# Side-chain swaps in a minibinder against a Microbacteriaceae mRNA interferase

Target, mRNA interferase from Microbacteriaceae: MISRGDICWADLGPVIDHAPAKRRPVVVVQSDIFTHTSIGTIVVVAMSSKLGRARLRGTVFVPKSISGLERDSMVVPTEIITVDRSRMGQPVGRLPRPLLDELDAGLRLVLNL

Starting binder: QFDYLVRVLTPPDENGLYKLYMVFVKDKAAKEKLKKLIKETGDVEKAAKQFKSLGNPQKMYVSEGPKESFKN

A model of the two together, with the target as the first chain:
């Protein structure tokens, strides 16, 4: 079951006809009360291994030993994406609460909330 | 269970590489205790070892890279 704070692989590539999907790791930020329904979409934030993204305000550094991914990554709160549930993999990791709290602060900064 | 974080970025080594320590602990009291030990020892790994030997659970993660990998 996909829940808020989970790290998943998502197919974000072109969906036109037979084009290969582009997989990226994402953090689920959609509230569980939405995600744990029949809703067809999940709101996520993309992760990037391009660590120069640390210069952007609100990014969250996630060591590979925490995420279970192959590389250290940044969660980039300006990259908010709505993903079709059928394009989401099962959780492969989870953000610890302190890092999820940092992501929440980053999202509030980005969205002026 | 480990809902509190102590984050320390060390000065660079002779190759210009920084170490980022992320030490997750169980509560606010443990966080403040670990921070005090880090200040007293000046060495995150030594402090974490002492902290653990005093019966305080922790999970420590270390990442190494150039300065641009670590914003804060």
């Amino acid at each position: 079951m996909i829940s808020r704070g989970d790290i998943c692989w998502a197919d974000l590539g072109p969906v036109i006809d037979h084009a290969p999907a582009k997989r990226r790791p994402v953090v689920v930020v959609q509230s569980d009360i939405f995600t744990h329904t029949s809703i067809g979409t999940i709101v996520v934030v993309a992760m990037s291994s391009k660590l120069g993204r640390a210069r952007l305000r609100g990014t969250v550094f996630v060591p590979k030993s925490i995420s279970g991914l192959e590389r250290d990554s940044m969660v980039v709160p300006t990259e908010i994406i709505t993903v079709d549930r059928s394009r989401m993999g099962q959780p492969v990791g989870r953000l610890p609460r302190p890092l999820l709290d940092e992501l929440d602060a980053g999202l509030r900064l980005v969205l002026n909330l | 269970q480990f809902d509190y974080l102590v984050r320390v970025l060390t000065p660079p080594d002779e190759n210009g590489l920084y170490k980022l320590y992320m030490v997750f602990v169980k509560d606010k009291a443990a966080k403040e205790k670990l921070k005090k030990l880090i200040k007293e020892t000046g060495d995150v790994e030594k402090a974490a070892k002492q902290f653990k030997s005093l019966g305080n659970p922790q999970k420590m993660y270390v990442s190494e890279g150039p300065k641009e990998s670590f914003k804060n």

All structures and binding outcomes described here were computed, not measured.

## 1. Arginine 7 to asparagine and lysine 71 to glutamate

With these swaps in the binder, the complex was predicted to be less stable. Binder Arg7 had formed a salt bridge with target Glu102, and binder Lys71 a hydrogen bond to the backbone of target Leu56. Asparagine lacks arginine's charge, and glutamate cannot replace lysine as a hydrogen-bond donor, so either swap may have hurt. The variant could not be placed reliably, and the starting binder remained the working design.

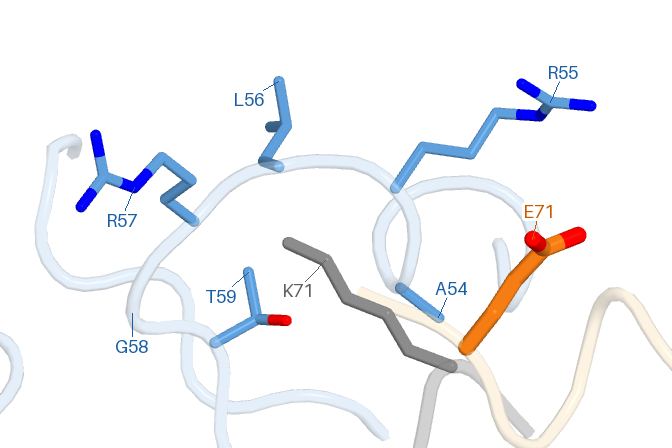
Lysine 71 (gray) to glutamate (orange), overlaid on the earlier pose, with target Ala54 through Thr59 in blue. Only one of the repeated predictions is pictured each time, with dashes for its possible hydrogen bonds; the description keeps to bonds found in a majority of the models.

## 2. Aspartate 3 to phenylalanine and leucine 5 to histidine

With this pair introduced, predicted affinity fell. In the binder's first strand, Asp3 had made a salt bridge with target Arg97, while Leu5 rested against target Pro98. No dependable complex emerged, but losing the charge pair or making a nonpolar contact more polar could explain the decline.

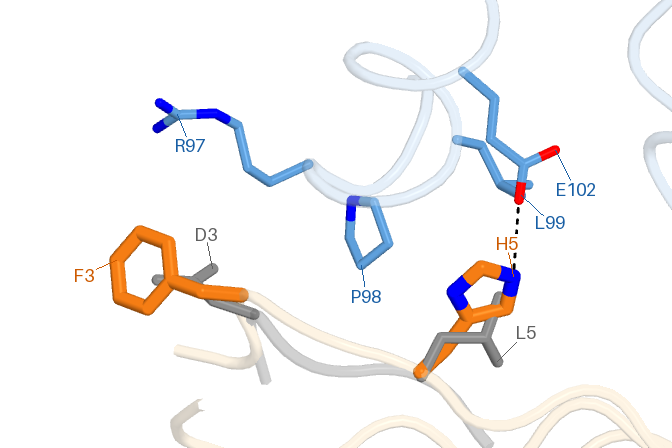
Leucine 5 to histidine and aspartate 3 to phenylalanine, with target Arg97, Pro98, Leu99 and Glu102.

## 3. Leucine 20 to valine and lysine 71 to glutamate

The binder bearing these swaps was predicted to stick less well than the working design, and its placement was uncertain. Binder Leu20 had lain against target Phe61, which the shorter valine might not reach. Glu71 had now appeared in two unfavorable variants, but never alone.

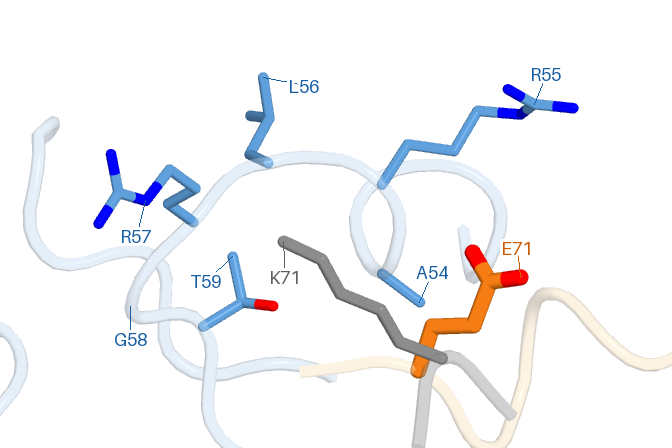
Lysine 71 to glutamate, overlaid on the earlier pose, with target Ala54 through Thr59.

## 4. Methionine 22 to glutamine and lysine 71 to proline

With these swaps, the modelled hold on the target tightened. Binder Pro71 gave up lysine's hydrogen bond and settled against target Phe61, whose aromatic face suits a proline ring. Binder Met22 had contacted target Pro63 and Leu99, whereas Gln22 only grazed these, Phe61 and Ile66. Binder Asp3 also lost its salt bridge to target Arg97. The proline contact may have outweighed the losses, although neither swap was isolated. This variant became the working design.

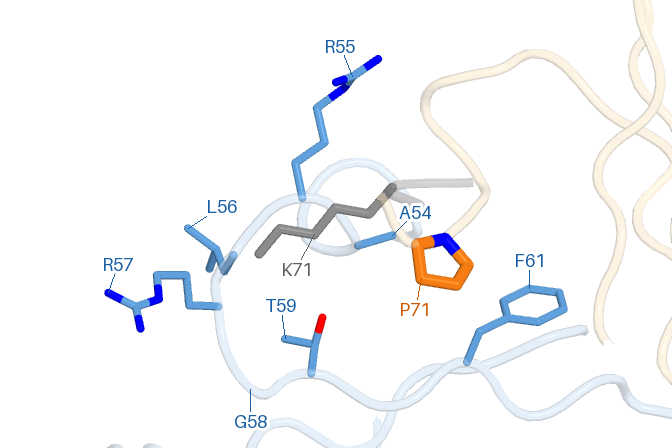
Lysine 71 to proline, with target Phe61 and Ala54 through Thr59.

## 5. Glutamate 68 to tryptophan

Once the binder acquired this swap, the complex was predicted to be far less stable. Glu68, in a binder loop, had skimmed target Leu51, Gly52, Ala54 and Arg55. Tryptophan may have been too bulky, or removed a weak attraction to the arginine; no trustworthy structure was available to distinguish these explanations.

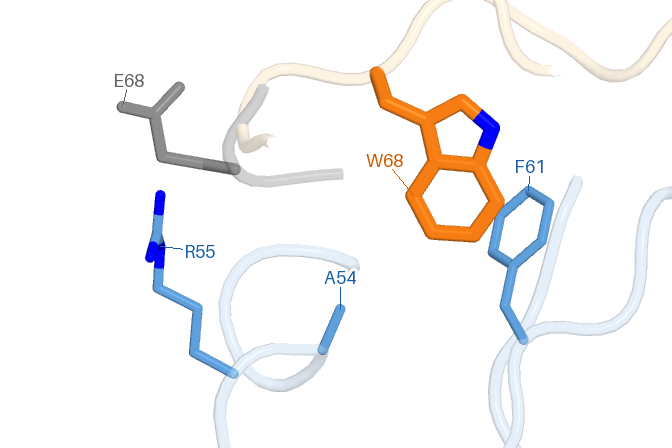
Glutamate 68 to tryptophan, overlaid on the earlier pose, with target Ala54, Arg55 and Phe61.

## 6. Tyrosine 4 to glutamate and serine 69 to isoleucine

With both introduced, computed affinity rose. Binder Ile69 met target Leu51 as serine had, but offered a larger nonpolar surface, a plausible source of the gain. Binder residue 4 only brushed target Pro98 before and after, though its new charge could have contributed. Binder Asp3 no longer leaned on target Arg97. Both swaps were carried forward.

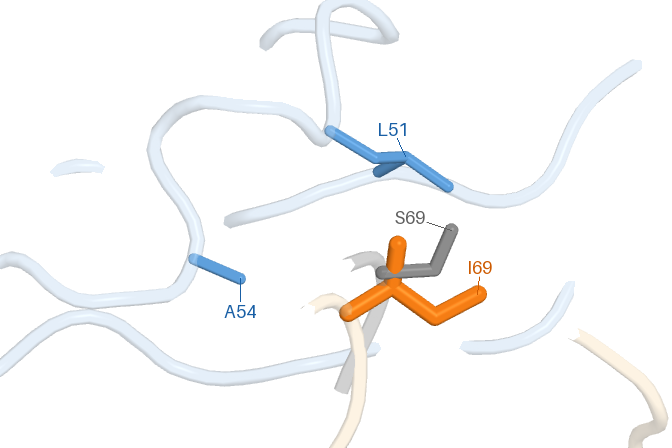
Serine 69 to isoleucine, with target Leu51 and Ala54.

## 7. Leucine 5 to arginine and proline 71 to methionine

The binder carrying this pair was predicted to adhere far worse than the working design. Both swaps altered nonpolar contacts: binder Leu5 with target Pro98, and binder Pro71 with target Phe61. The new arrangement was unresolved, but added charge at the first site or lost rigidity at the second may have been responsible.

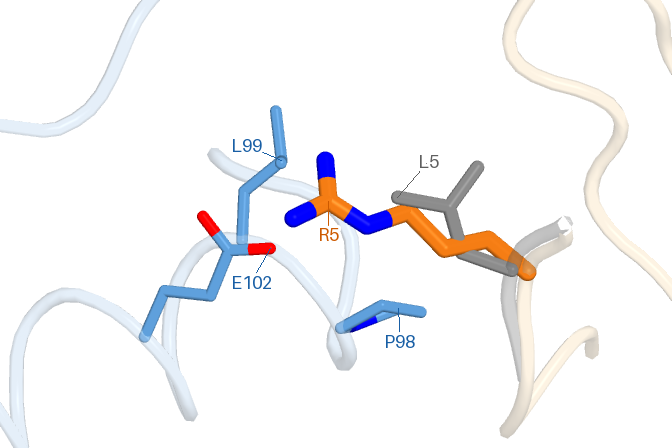
Leucine 5 to arginine, overlaid on the earlier pose, with target Pro98, Leu99 and Glu102.

## 8. Phenylalanine 2 to methionine and tyrosine 61 to tryptophan

With these swaps, the predicted hold loosened greatly, leaving no clear binding position. Tyr61, in the binder's third strand, had fitted against target Ser65 and Ile66, while binder Phe2 scarcely reached target Arg97 and Pro98. A poor fit of the larger tryptophan ring seemed the likelier cause, but was not tested separately.

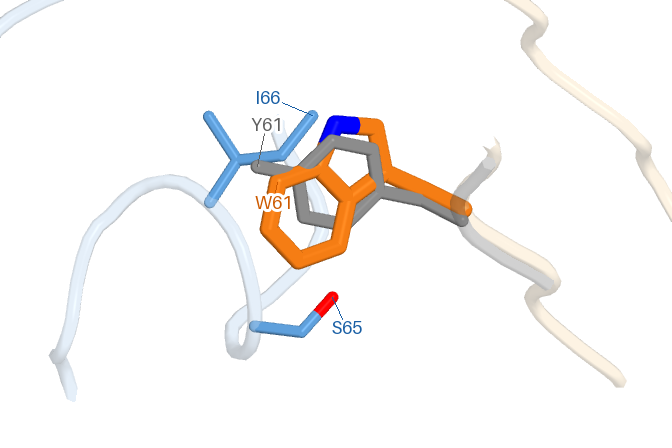
Tyrosine 61 to tryptophan, with target Ser65 and Ile66.

## 9. Glutamine 22 to phenylalanine

With this swap alone, the computed complex became far more stable. Where glutamine had made glancing contacts from the binder's second strand, Phe22 nestled against target Phe61, Pro63 and Ile66. Its ring probably filled this hydrophobic patch better than a polar amide could. Binder Ser63 also gained contact with target Pro63 and a hydrogen bond to target Asp72. Phe22 entered the working design.

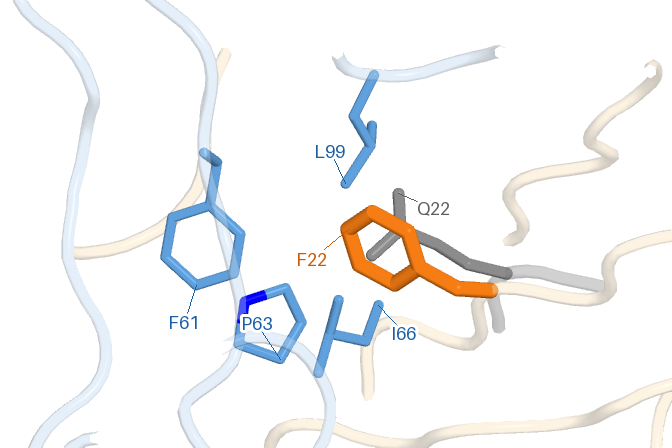
Glutamine 22 to phenylalanine, with target Phe61, Pro63, Ile66 and Leu99.

## 10. Leucine 5 to proline and glutamate 68 to valine

With these introduced, expected affinity fell sharply, and the bound geometry was uncertain. Binder Leu5 had contacted target Pro98; proline, lacking a backbone amide hydrogen, may have disrupted both that contact and the binder's first strand. Binder Val68 also removed a negative charge near target Arg55, so the cause remained ambiguous.

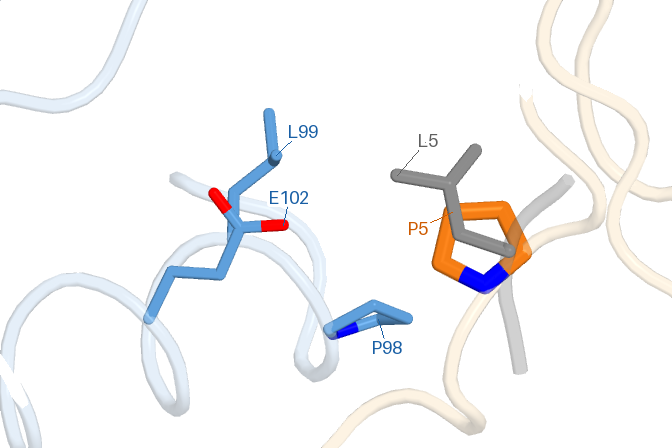
Leucine 5 to proline, overlaid on the earlier pose, with target Pro98, Leu99 and Glu102.

## 11. Valine 44 to proline

The binder bearing this swap was predicted to stick about as well as the working design. Position 44, in the binder's second helix, made no persistent target contact with either side chain, which probably explained the indifference. The swap was not kept.

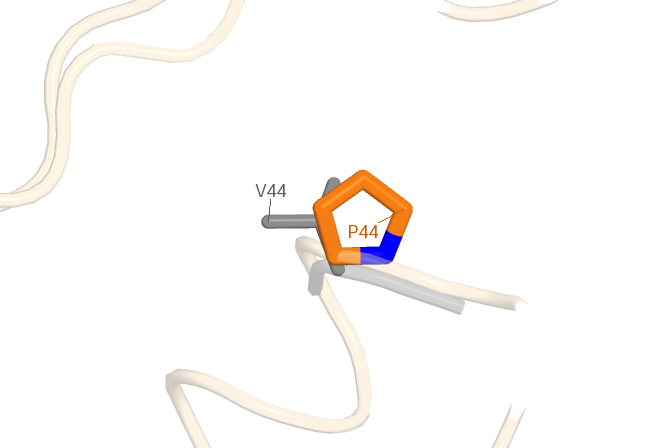
Valine 44 to proline, with no target residue near enough to draw.

## 12. Phenylalanine 22 to glutamine and glutamate 68 to aspartate

With this pair, the modelled hold loosened. Binder Gln22 again only skirted the hydrophobic patch, and binder Ser63 lost its contacts with target Pro63 and Asp72. The shorter binder Asp68 retained only a faint contact with target Arg55. Undoing variant 9 was probably the main cost.

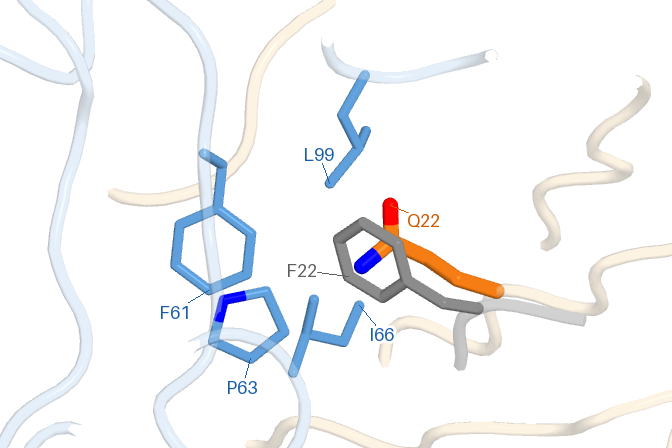
Phenylalanine 22 to glutamine, with target Phe61, Pro63, Ile66 and Leu99.

## 13. Glycine 65 to valine

After this swap, the complex was predicted to be much less stable and could not be modelled with confidence. Binder Gly65 had no consistent target contact, so contacts did not explain the result. The binder's third strand may have needed glycine's small size or backbone freedom there.

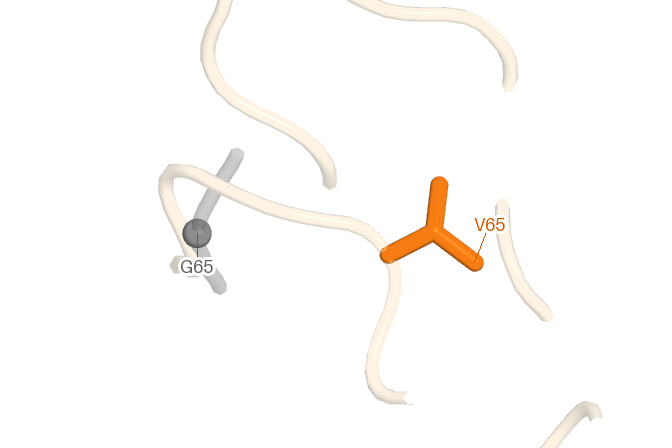
Glycine 65 to valine, overlaid on the earlier pose, with no target residue near enough to draw.

## 14. Phenylalanine 2 to tyrosine and tyrosine 18 to arginine

With both introduced, predicted affinity held roughly steady. Binder Tyr2 brushed target Arg97 and Pro98 as phenylalanine had, and binder residue 18 made no lasting target contact in either form. Neither swap was retained.

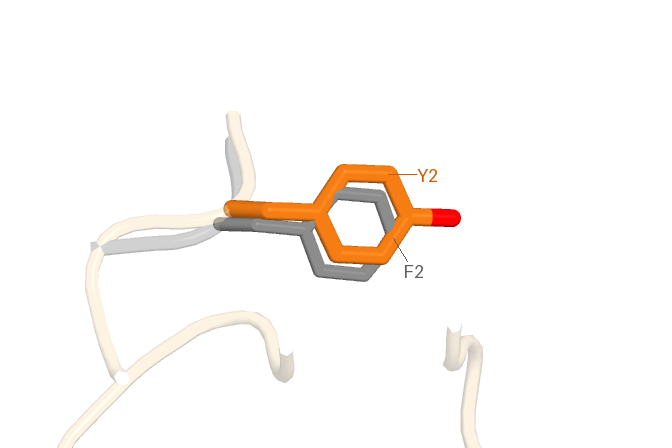
Phenylalanine 2 to tyrosine, with no target residue near enough to draw.

## 15. Phenylalanine 2 to tyrosine and phenylalanine 22 to glutamine

The binder with these swaps was expected to stick far less well than the working design. Binder residue 2 kept its marginal contacts, but Gln22 lost the close fit to target Phe61, Pro63 and Ile66, and binder Ser63 disengaged from target Pro63 and Asp72. Since Tyr2 had been tolerated in variant 14, position 22 was the likelier cause.

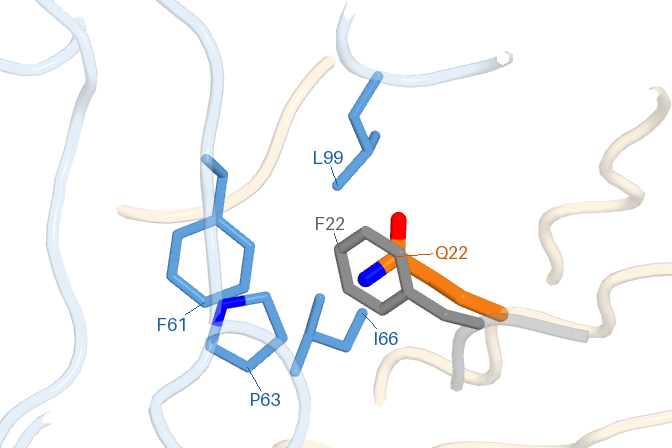
Phenylalanine 22 to glutamine, with target Phe61, Pro63, Ile66 and Leu99.

## 16. Phenylalanine 22 to glutamine and serine 53 to alanine

With these swaps, the computed hold loosened greatly. Residue 53, in the binder's second helix, had no sustained target contact before or after. The losses at binder Gln22 and Ser63 recurred, again implicating the missing ring, although contacts did not explain why the decline exceeded that of variant 12.

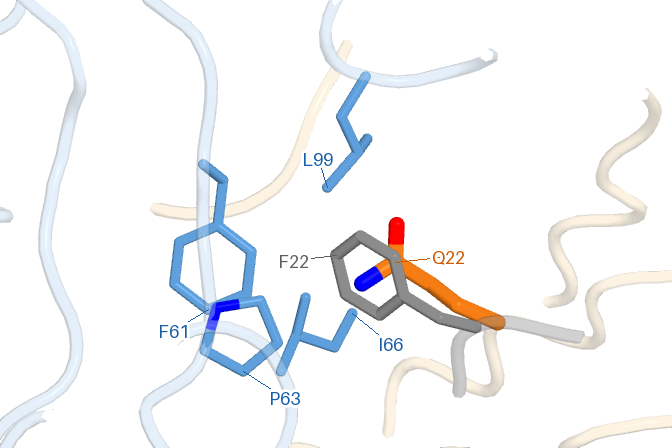
Phenylalanine 22 to glutamine, with target Phe61, Pro63, Ile66 and Leu99.

## The resulting design and the target's preferences

Variant 9 was best overall, with far better predicted binding than the start. Its net swaps were tyrosine 4 to glutamate, methionine 22 to phenylalanine, serine 69 to isoleucine and lysine 71 to proline, and its interface was modelled with confidence.

Final binder: QFDELVRVLTPPDENGLYKLYFVFVKDKAAKEKLKKLIKETGDVEKAAKQFKSLGNPQKMYVSEGPKEIFPN

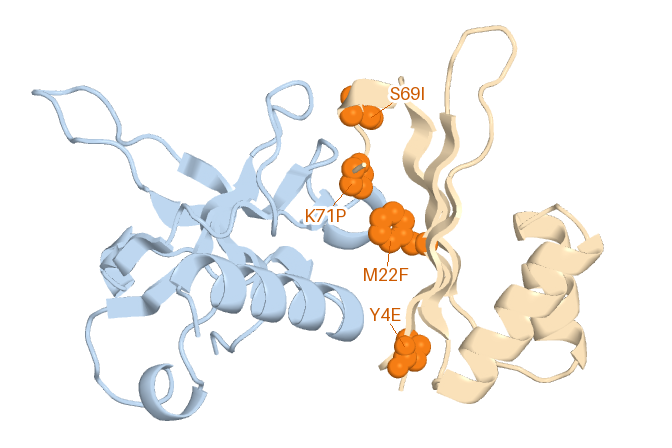
The final complex, with the target pale blue, the binder pale orange and side chains differing from the start as orange spheres.

The predictions favored a largely nonpolar binder face, most clearly an aromatic Phe22 against target Phe61, Pro63 and Ile66. Binder Leu20, Phe70 and Pro71 also gathered around target Phe61. Binder Phe24 covered target Ile66, Pro96, Pro98 and Leu99, binder Leu5 met target Pro98, and binder Tyr61 lay against target Ser65 and Ile66. Nonpolar binder Ile69 contacted target Leu51 and made a backbone hydrogen bond to target Arg55. Polar partners completed the interface: positively charged binder Arg7 for target Glu102, and small, hydrogen-bonding binder Ser63 for target Asp72.

In the binder, the predictions disfavored glutamine in place of Phe22, valine at 65 and tryptophan at 68. Replacing Leu5, Arg7, Leu20 or Tyr61, or placing phenylalanine at 3 or glutamate or methionine at 71, also accompanied weaker predicted binding, but only in paired swaps whose individual effects remained uncertain.